# Minibinder substitutions against isoamyl acetate-hydrolyzing esterase

The binder covers a patch of helices and adjoining loops on the isoamyl acetate-hydrolyzing esterase of *Schizosaccharomyces pombe*. On this surface, phenylalanine, leucine, valine and proline side chains lie among polar serines, asparagines and glutamates. The 68-residue minibinder meets it with an N-terminal loop and two helices. All structures and outcomes here are computed rather than measured, and real binding may differ.

Target sequence: MSDSQDKNYISFEKTEIGQIVSEAPAEKYVSFQKKYFNRLTIIGDSITQKGFTPGGYCAELMNFYQRRLRVDVWGFSGYTSRHVLRYLPEIPLEIDSTKLLIVFLGTNDCQLTETGYMCPVDEFKNNLLALTRPFPHSKIIIVSPGICTKDICFKREQEPYVIAASETVNTLNKSKANSAGLINLYEITKSYPTPELLFTDGLHFSSLGYSLLFNEIVATISKAWPELLPNNLPLQFPHWSEILFT

Starting binder sequence: DVNLNLANFTSEELGHLRRSYQRQLDQLQASRAKAEDGSDGAERLDILIRLARQALQQIDDADDELAQ

The two are predicted to dock like this:
């Protein structure tokens, strides 16, 4: 129980951590802190970046996983999978501590411009595989693009990209069984009786749309990987009533 | 008809789902209040309201079972 013995409630500079921070090399300090912080990592576009509005799926996952997983969110308005890969080496991802990875991309890739798709579907699939490759120990949820009820900037052709997301999950599961799951957001949003209510502007989620996504993520985890539900994960730092002071 | 798989959740985790479905219900009810009675939109909203209420009832039943 080395980590609980490091947490005294005295002034910071007198704690073991305070002494370590003031005297240790930065590499040692970073390694020490990583020991406490299993993560849920989310990579996405504007729908992820805005996922902190009230009822937003990123905010709701942070609340759901309080003190069990650090929820690490990388959402980039307007990004295709190509944009994410361009900057992936500069994102300070905590790969070894990531228990669950959520990738929600493709909504911008499938925009059809005068010169073709913003990111062609074969490249999109390869980009999803490349994004997930660094995470060999994580469970992975791939969220497909949903429908759009209005064209924003360009018309979107989602169906090939939904297929590509599904094929990515199949490839990941062939490599390591039961390691990946698909949320077919296209079918979920398409089959919703009042799909206009899922969006604010026909593309970005309303609070109703975000609730739908949050519920699907939790349902996927519960069905496929119940060991990753919050109650089955260790509490980060002891419960206050278990702390002994010297 | 809603059939949630709730067997793996604790009472605290069910609470997060309850709040999510309650938020859905509140928003559907707000939209329904603006819809013209008898319209296709009102009919679809009534279906969704019924489904949200069923989900909330299943969550409450699962939570009551855990309390026993």

Each mutant is made from and compared with the baseline, the best design so far, which is initially the starting binder. All substitutions are in the binder.

## Glu13Leu + Ser20Asp + Gln24His

With Glu13Leu + Ser20Asp + Gln24His, predicted affinity decreases sharply. All three positions lie on helix 1. In the baseline, Glu13 rests against target Phe64 and Pro230 and hydrogen-bonds to the backbone of target Asn231. Ser20 touches target Phe214 and hydrogen-bonds to target Asn215, while Gln24 meets target Leu208 and Ser211. The mutant cannot be placed reliably on the target, and the loss cannot be assigned to any one substitution. The baseline stays.

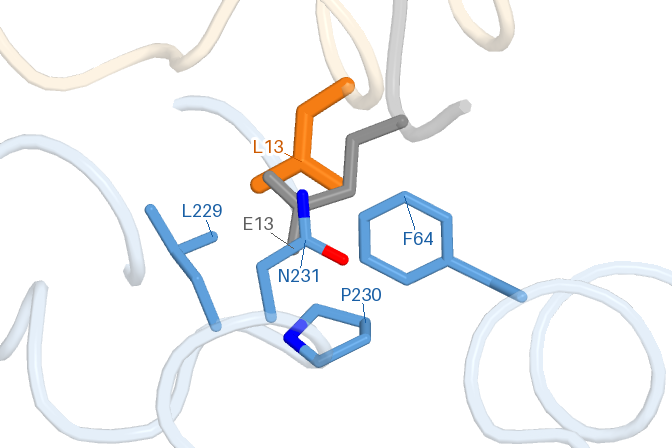
Glu13Leu near target Phe64, Pro230 and Asn231, with the old side chain in gray, the new one in orange and target residues in blue. These views use one predicted model apiece and draw its polar contacts as dashes; the discussion ignores those that don't recur across predictions.

## Asn8Tyr + Glu13Trp + Arg44Tyr

Asn8Tyr + Glu13Trp + Arg44Tyr brings a large decrease in predicted affinity and is set aside. Asn8, in the binder's loop, originally hydrogen-bonds to the backbone of target Ser222 and touches target Pro226. Arg44, on helix 2, lies against target Pro193 and Thr194. Together with Glu13, they give way to bulky aromatics that may be hard to accommodate, but the resulting pose is too uncertain to show where the trouble lies.

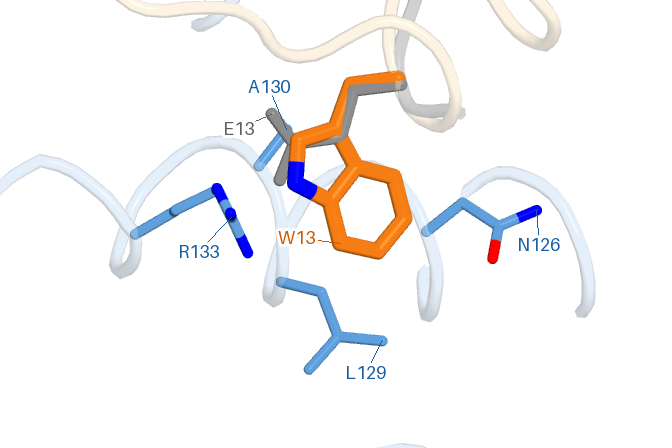
Glu13Trp with target Asn126, Leu129, Ala130 and Arg133, the baseline binder overlaid on the mutant's pose.

## Arg23Thr

Predicted affinity decreases steeply with Arg23Thr, so arginine stays. From helix 1, Arg23 reaches target Gly55 and forms a salt bridge with target Glu60. Threonine has neither the length nor the positive charge to do the same, which may be why no dependable binding arrangement emerges.

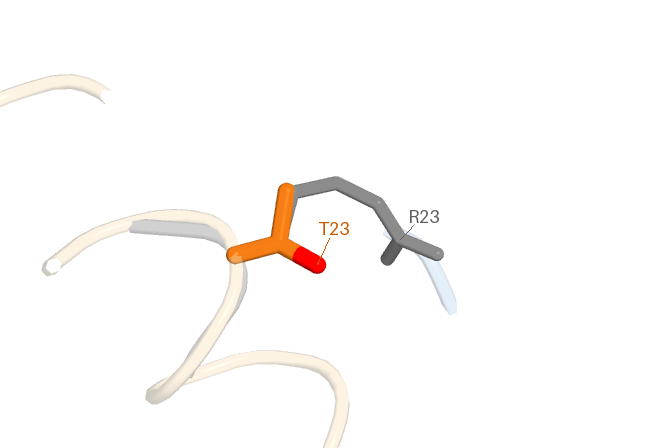
Arg23Thr, with the baseline binder overlaid on the mutant's pose.

## His16Gln

His16Gln greatly decreases predicted affinity and is not kept. The baseline histidine, on helix 1, sits against target Asn63 and Phe64, whereas the mutant's placement is unresolved. Glutamine preserves polarity but lacks a flat ring, so the shape of histidine plausibly matters beside the target's phenylalanine.

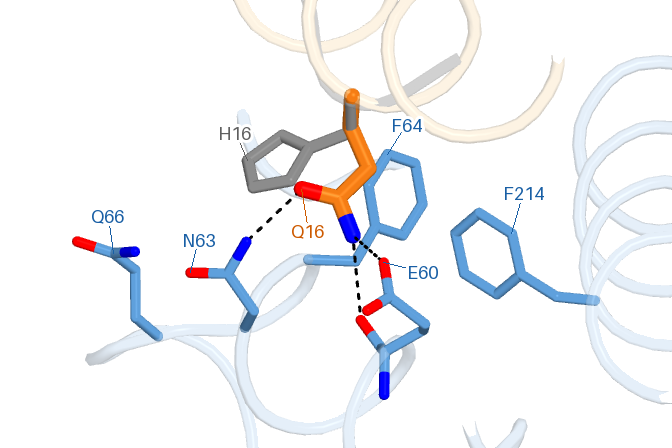
His16Gln among target Glu60, Asn63, Phe64, Gln66 and Phe214.

## Leu48Tyr

For Leu48Tyr, the decrease in predicted affinity is large, and the baseline holds. Leu48, on helix 2, lies along the target loop formed by Tyr192, Pro193 and Thr194. A longer, rigid tyrosine may not fit between helix and loop, although without a trustworthy pose this crowding remains an inference.

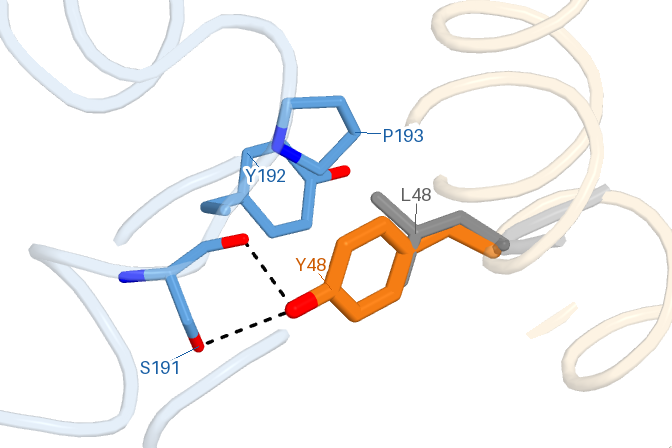
Leu48Tyr with target Ser191, Tyr192 and Pro193, the baseline binder superposed on the mutant's pose.

## Asn8Thr

Asn8Thr decreases predicted affinity by a wide margin and is dropped. No reliable complex is modelled to replace the one in which Asn8 touches target Pro226 and bonds to the backbone of target Ser222. Threonine can also form hydrogen bonds, but its shorter, branched side chain may miss that backbone or reshape the binder's loop.

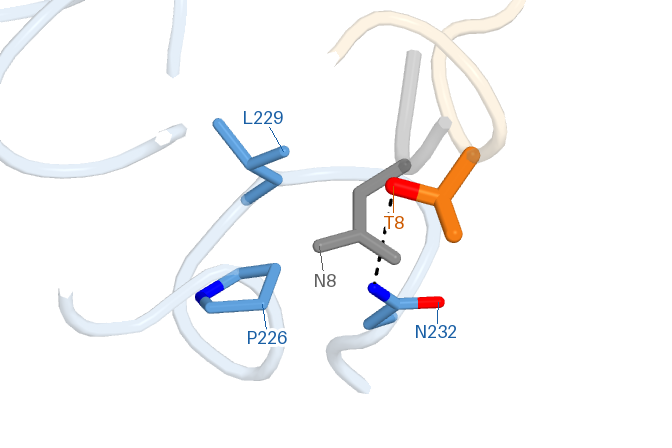
Asn8Thr with target Pro226, Leu229 and Asn232, the baseline binder overlaid on the mutant's pose.

## Phe9His

A sharp decrease in predicted affinity follows Phe9His, so phenylalanine is retained. Phe9 extends from the binder's loop onto target Val218, Ser222 and Leu229, a largely nonpolar patch. The mutant has no well-defined position on the target. A ring alone appears insufficient here, probably because histidine is smaller and much more polar.

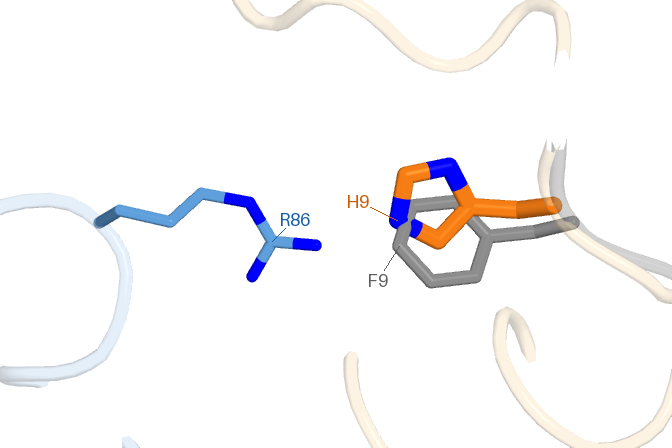
Phe9His with target Arg86, the baseline binder superposed on the mutant's pose.

## Leu28Phe

With Leu28Phe, predicted affinity decreases greatly, and the baseline stands. Either side chain at this helix 1 position touches target Leu208, but contacts shift elsewhere. Binder Leu17 leaves target Val218, Gln24 no longer rests on target Ser211, and Arg23 trades its contact with target Gly55 for a hydrogen bond to target Ser211. The larger ring seems to disturb how the whole helix sits.

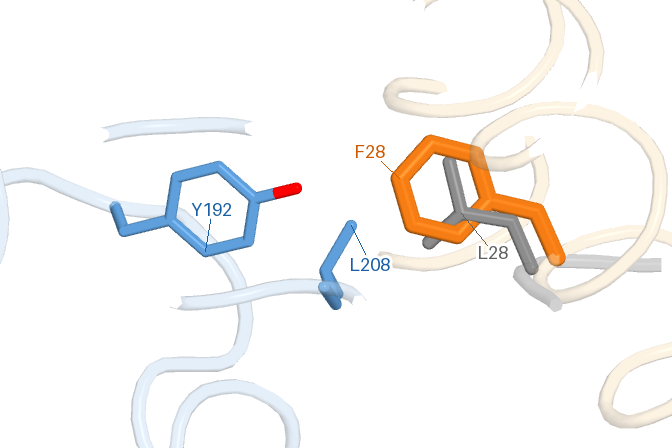
Leu28Phe beside target Tyr192 and Leu208.

## Leu17Met

Leu17Met decreases predicted affinity and is not carried forward. Methionine, like leucine, reaches target Val218 from helix 1. However, binder Arg23 loses its salt bridge with target Glu60, and binder Gln27 stops resting against target Leu208. The longer, more flexible side chain may preserve the local contact while shifting the rest of the helix.

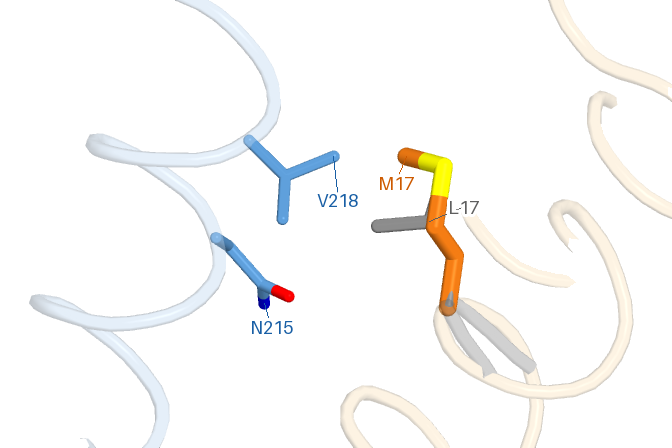
Leu17Met beside target Asn215 and Val218.

## Asn8Trp + His16Gln + Arg23Asn

Predicted affinity decreases heavily for Asn8Trp + His16Gln + Arg23Asn, leaving the baseline in place. The mutant replaces the side chains that bond to target Ser222, lean on target Phe64 and pair with target Glu60, and its own pose is uncertain. His16Gln is already very costly alone, so this result says little about the other two substitutions.

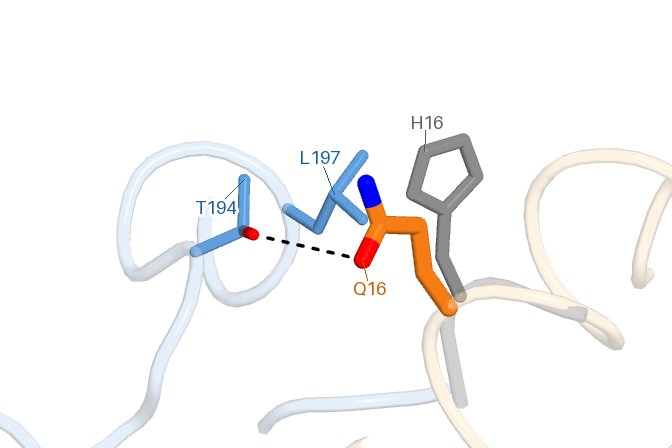
His16Gln with target Thr194 and Leu197, the baseline binder overlaid on the mutant's pose.

## Glu13Tyr

Glu13Tyr produces a large decrease in predicted affinity and is discarded. Glutamate fits among target Phe64, Pro230 and Asn231, but the tyrosine mutant finds no convincing placement. This time the effect belongs to position 13 alone. The ring may be too bulky for the site, though this mutant cannot separate added bulk from the loss of glutamate's charge and hydrogen bond.

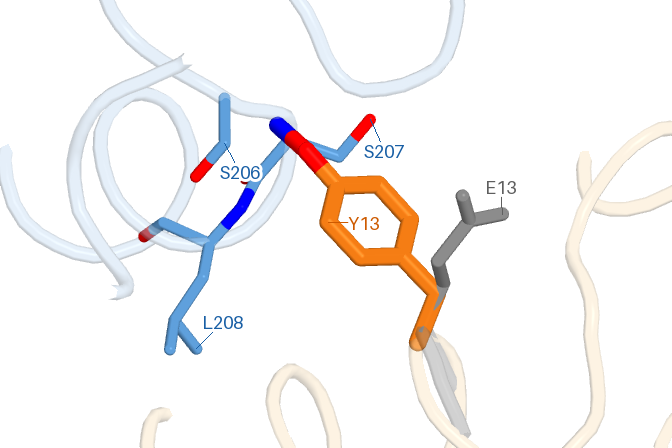
Glu13Tyr with target Ser206, Ser207 and Leu208, the baseline binder superposed on the mutant's pose.

## Tyr21Thr

Tyr21Thr leaves predicted affinity about the same, and the baseline keeps tyrosine. On helix 1, Tyr21 lies against target Asn215, whereas threonine hydrogen-bonds to it. Binder Leu17 also gains contact with that asparagine, while Gln27 no longer leans on target Leu208. These changes may offset one another, and the aromatic ring appears dispensable.

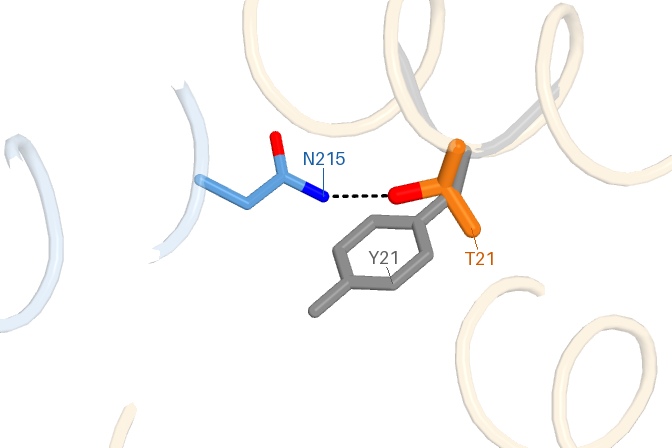
Tyr21Thr beside target Asn215.

## Ser31His

Predicted affinity increases with Ser31His, which becomes the baseline. Ser31, on helix 1, only grazes target Leu197, while histidine reaches far enough to settle against it. Covering this nonpolar side chain probably outweighs the accompanying loss of the hydrogen bond from binder Gln27 to the backbone of target Leu208.

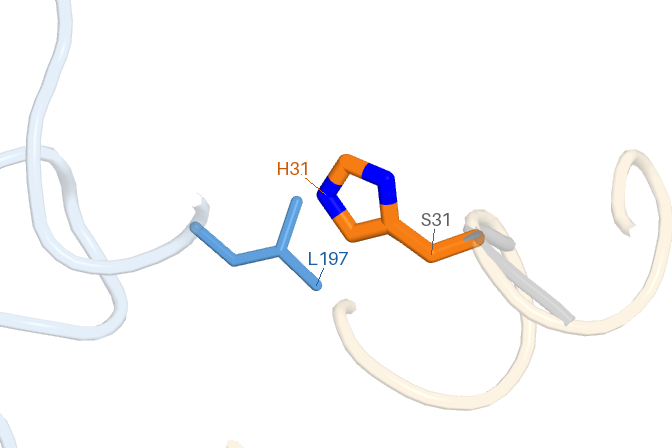
Ser31His beside target Leu197.

## Asn5Asp

Asn5Asp increases predicted affinity and joins Ser31His in the baseline. This loop position has only a glancing contact with target Ser222, both before and after, so the contacts do not explain the gain. Aspartate adds a negative charge with little change in shape, making an electrostatic or loop-conformation effect possible.

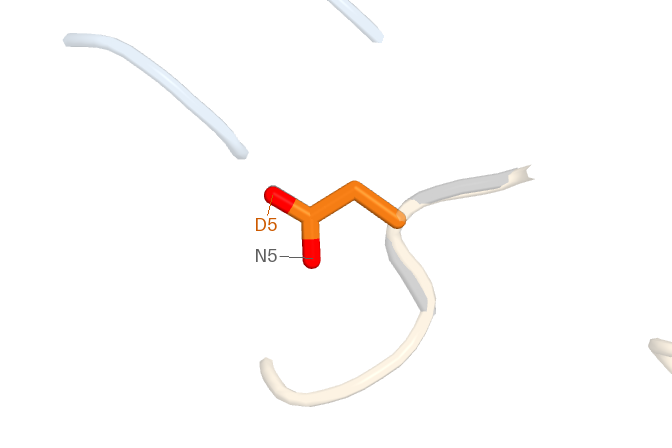
Close-up of Asn5Asp in the binder.

## Glu13Ala + Leu48Ala + Glu65Ala

With Glu13Ala + Leu48Ala + Glu65Ala, predicted affinity is essentially unchanged, and none of the three is adopted. Ala13 still touches target Phe64 but gives up target Pro230 and the bond to target Asn231. Ala48 retains only Pro193 of the target loop. Binder position 65, on helix 2, has no persistent target contact in either form.

Elsewhere, binder Leu17 gains target Asn215, and Gln27 hydrogen-bonds to target Ser207 and the backbone of target Leu208. In exchange, Phe9 loses target Leu229, Arg23 loses target Gly55, and Arg44 loses a hydrogen bond to the backbone of target Pro193. Small residues at positions 13 and 48 seem easier to accommodate than tyrosine, although compensation within this mutant is possible.

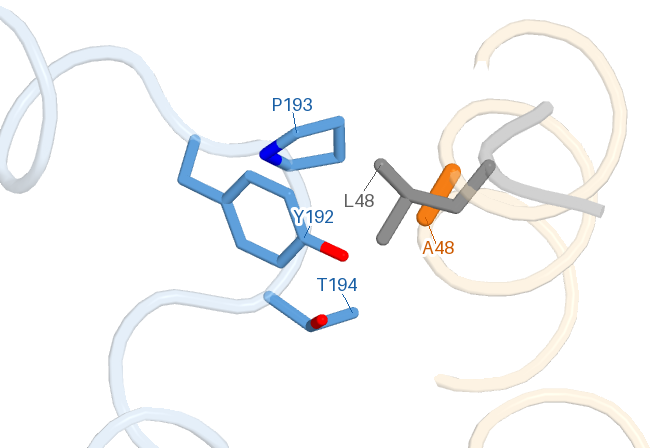
Leu48Ala beside target Tyr192, Pro193 and Thr194.

## Gln24Thr

Gln24Thr sharply decreases predicted affinity, so glutamine stays. In the baseline, Gln24 lies against target Leu208 and Ser211 and hydrogen-bonds to the serine. Threonine reaches only the leucine. Binder Phe9 also loses target Leu229, Leu17 loses target Val218, and Arg44 loses its bond to target Pro193. New hydrogen bonds from Gln27 to target Ser207 and the backbone of target Leu208 evidently do not compensate. Glutamine's reach and polar tip probably help seat helix 1.

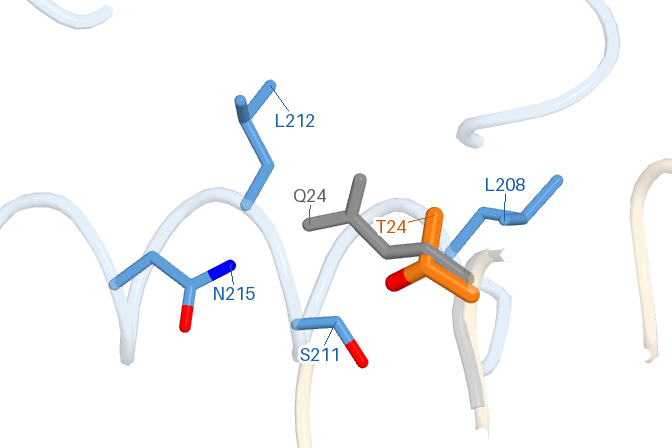
Gln24Thr among target Leu208, Ser211, Leu212 and Asn215.

## Gln27Ile + Leu48Ala + Leu51Gln

Gln27Ile + Leu48Ala + Leu51Gln increases predicted affinity, and all three enter the baseline. Gln27 has no lasting target contact in the preceding baseline, whereas Ile27 nestles against target Ser207 and Leu208, a sensible setting for a nonpolar side chain.

On helix 2, Ala48 gives up target Tyr192 and Thr194 but keeps target Pro193. Gln51 now touches that proline, where Leu51 makes no consistent contact. Binder Ile47 reaches it too, while Arg44 leaves target Thr194. The smaller residue at position 48 may let its neighbours gather around the proline, but the gain can be credited only to the combination.

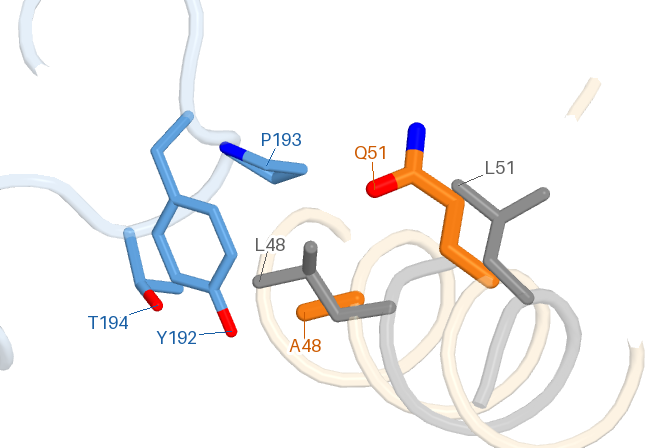
Leu48Ala + Leu51Gln beside target Tyr192, Pro193 and Thr194.

## Glu13Val

Predicted affinity holds roughly steady with Glu13Val, and the baseline retains glutamate. Valine keeps the contacts with target Phe64 and Pro230 but loses the bond to the backbone of target Asn231. Binder Thr10 gains a hydrogen bond to that asparagine, and Gln51 loses target Pro193. Glutamate's charge thus appears unnecessary, which supports bulk as the likely problem with tyrosine, although the two mutants come from different baselines.

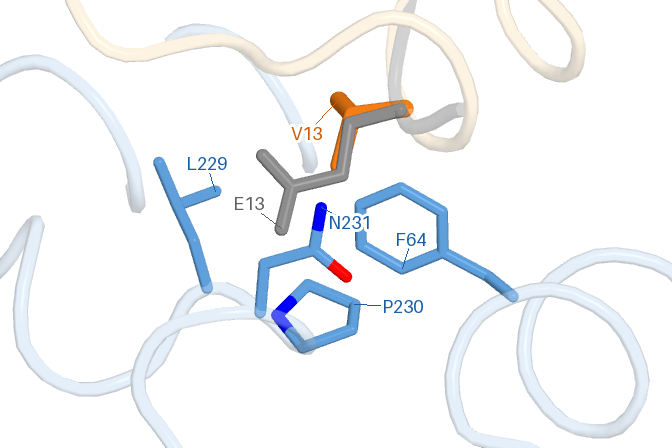
Glu13Val among target Phe64, Leu229, Pro230 and Asn231.

## The resulting design

The best design overall carries Asn5Asp + Gln27Ile + Ser31His + Leu48Ala + Leu51Gln. Its predicted affinity is far higher than that of the starting binder, and its interface is modelled with confidence.

Final binder sequence: DVNLDLANFTSEELGHLRRSYQRQLDILQAHRAKAEDGSDGAERLDIAIRQARQALQQIDDADDELAQ

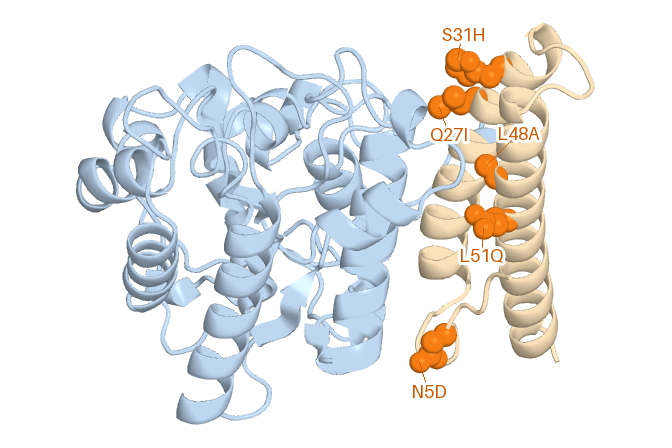
The whole final complex, with the target in pale blue, the binder in pale orange and side chains that differ from the start as orange spheres.

## What this target wants from a binder

In the binder's loop, the predictions favor asparagine at position 8, bonded to the backbone of target Ser222, and a nonpolar ring at position 9 against target Val218 and Leu229. They also prefer aspartate to asparagine at position 5, for reasons that remain unclear.

Helix 1 carries most of the modelled interface. Its favored polar side chains have reach: Arg23 pairs with target Glu60, and Gln24 bonds to target Ser211. Ser20 bonds to target Ser211 and Asn215, though it is never varied alone. Around these, the predictions favor His16 against target Phe64, leucines at positions 17 and 28 against target Val218 and Leu208 respectively, and a side chain large enough to meet target Leu197, such as His31. Ile27 is favored together with Ala48 and Gln51, an arrangement that centres helix 2 on target Pro193 and in which Arg44 forms a salt bridge with target Glu196.

Positions 13 and 21 allow some freedom, accepting valine and threonine respectively. The predictions argue against tyrosine at 13 or 48, phenylalanine at 28, methionine at 17, histidine at 9, glutamine at 16, and threonine at 8, 23 or 24. Overall, they favor preserving the well-placed polar contacts and extending nonpolar contact where there is room, without crowding large rings into sites that are already filled.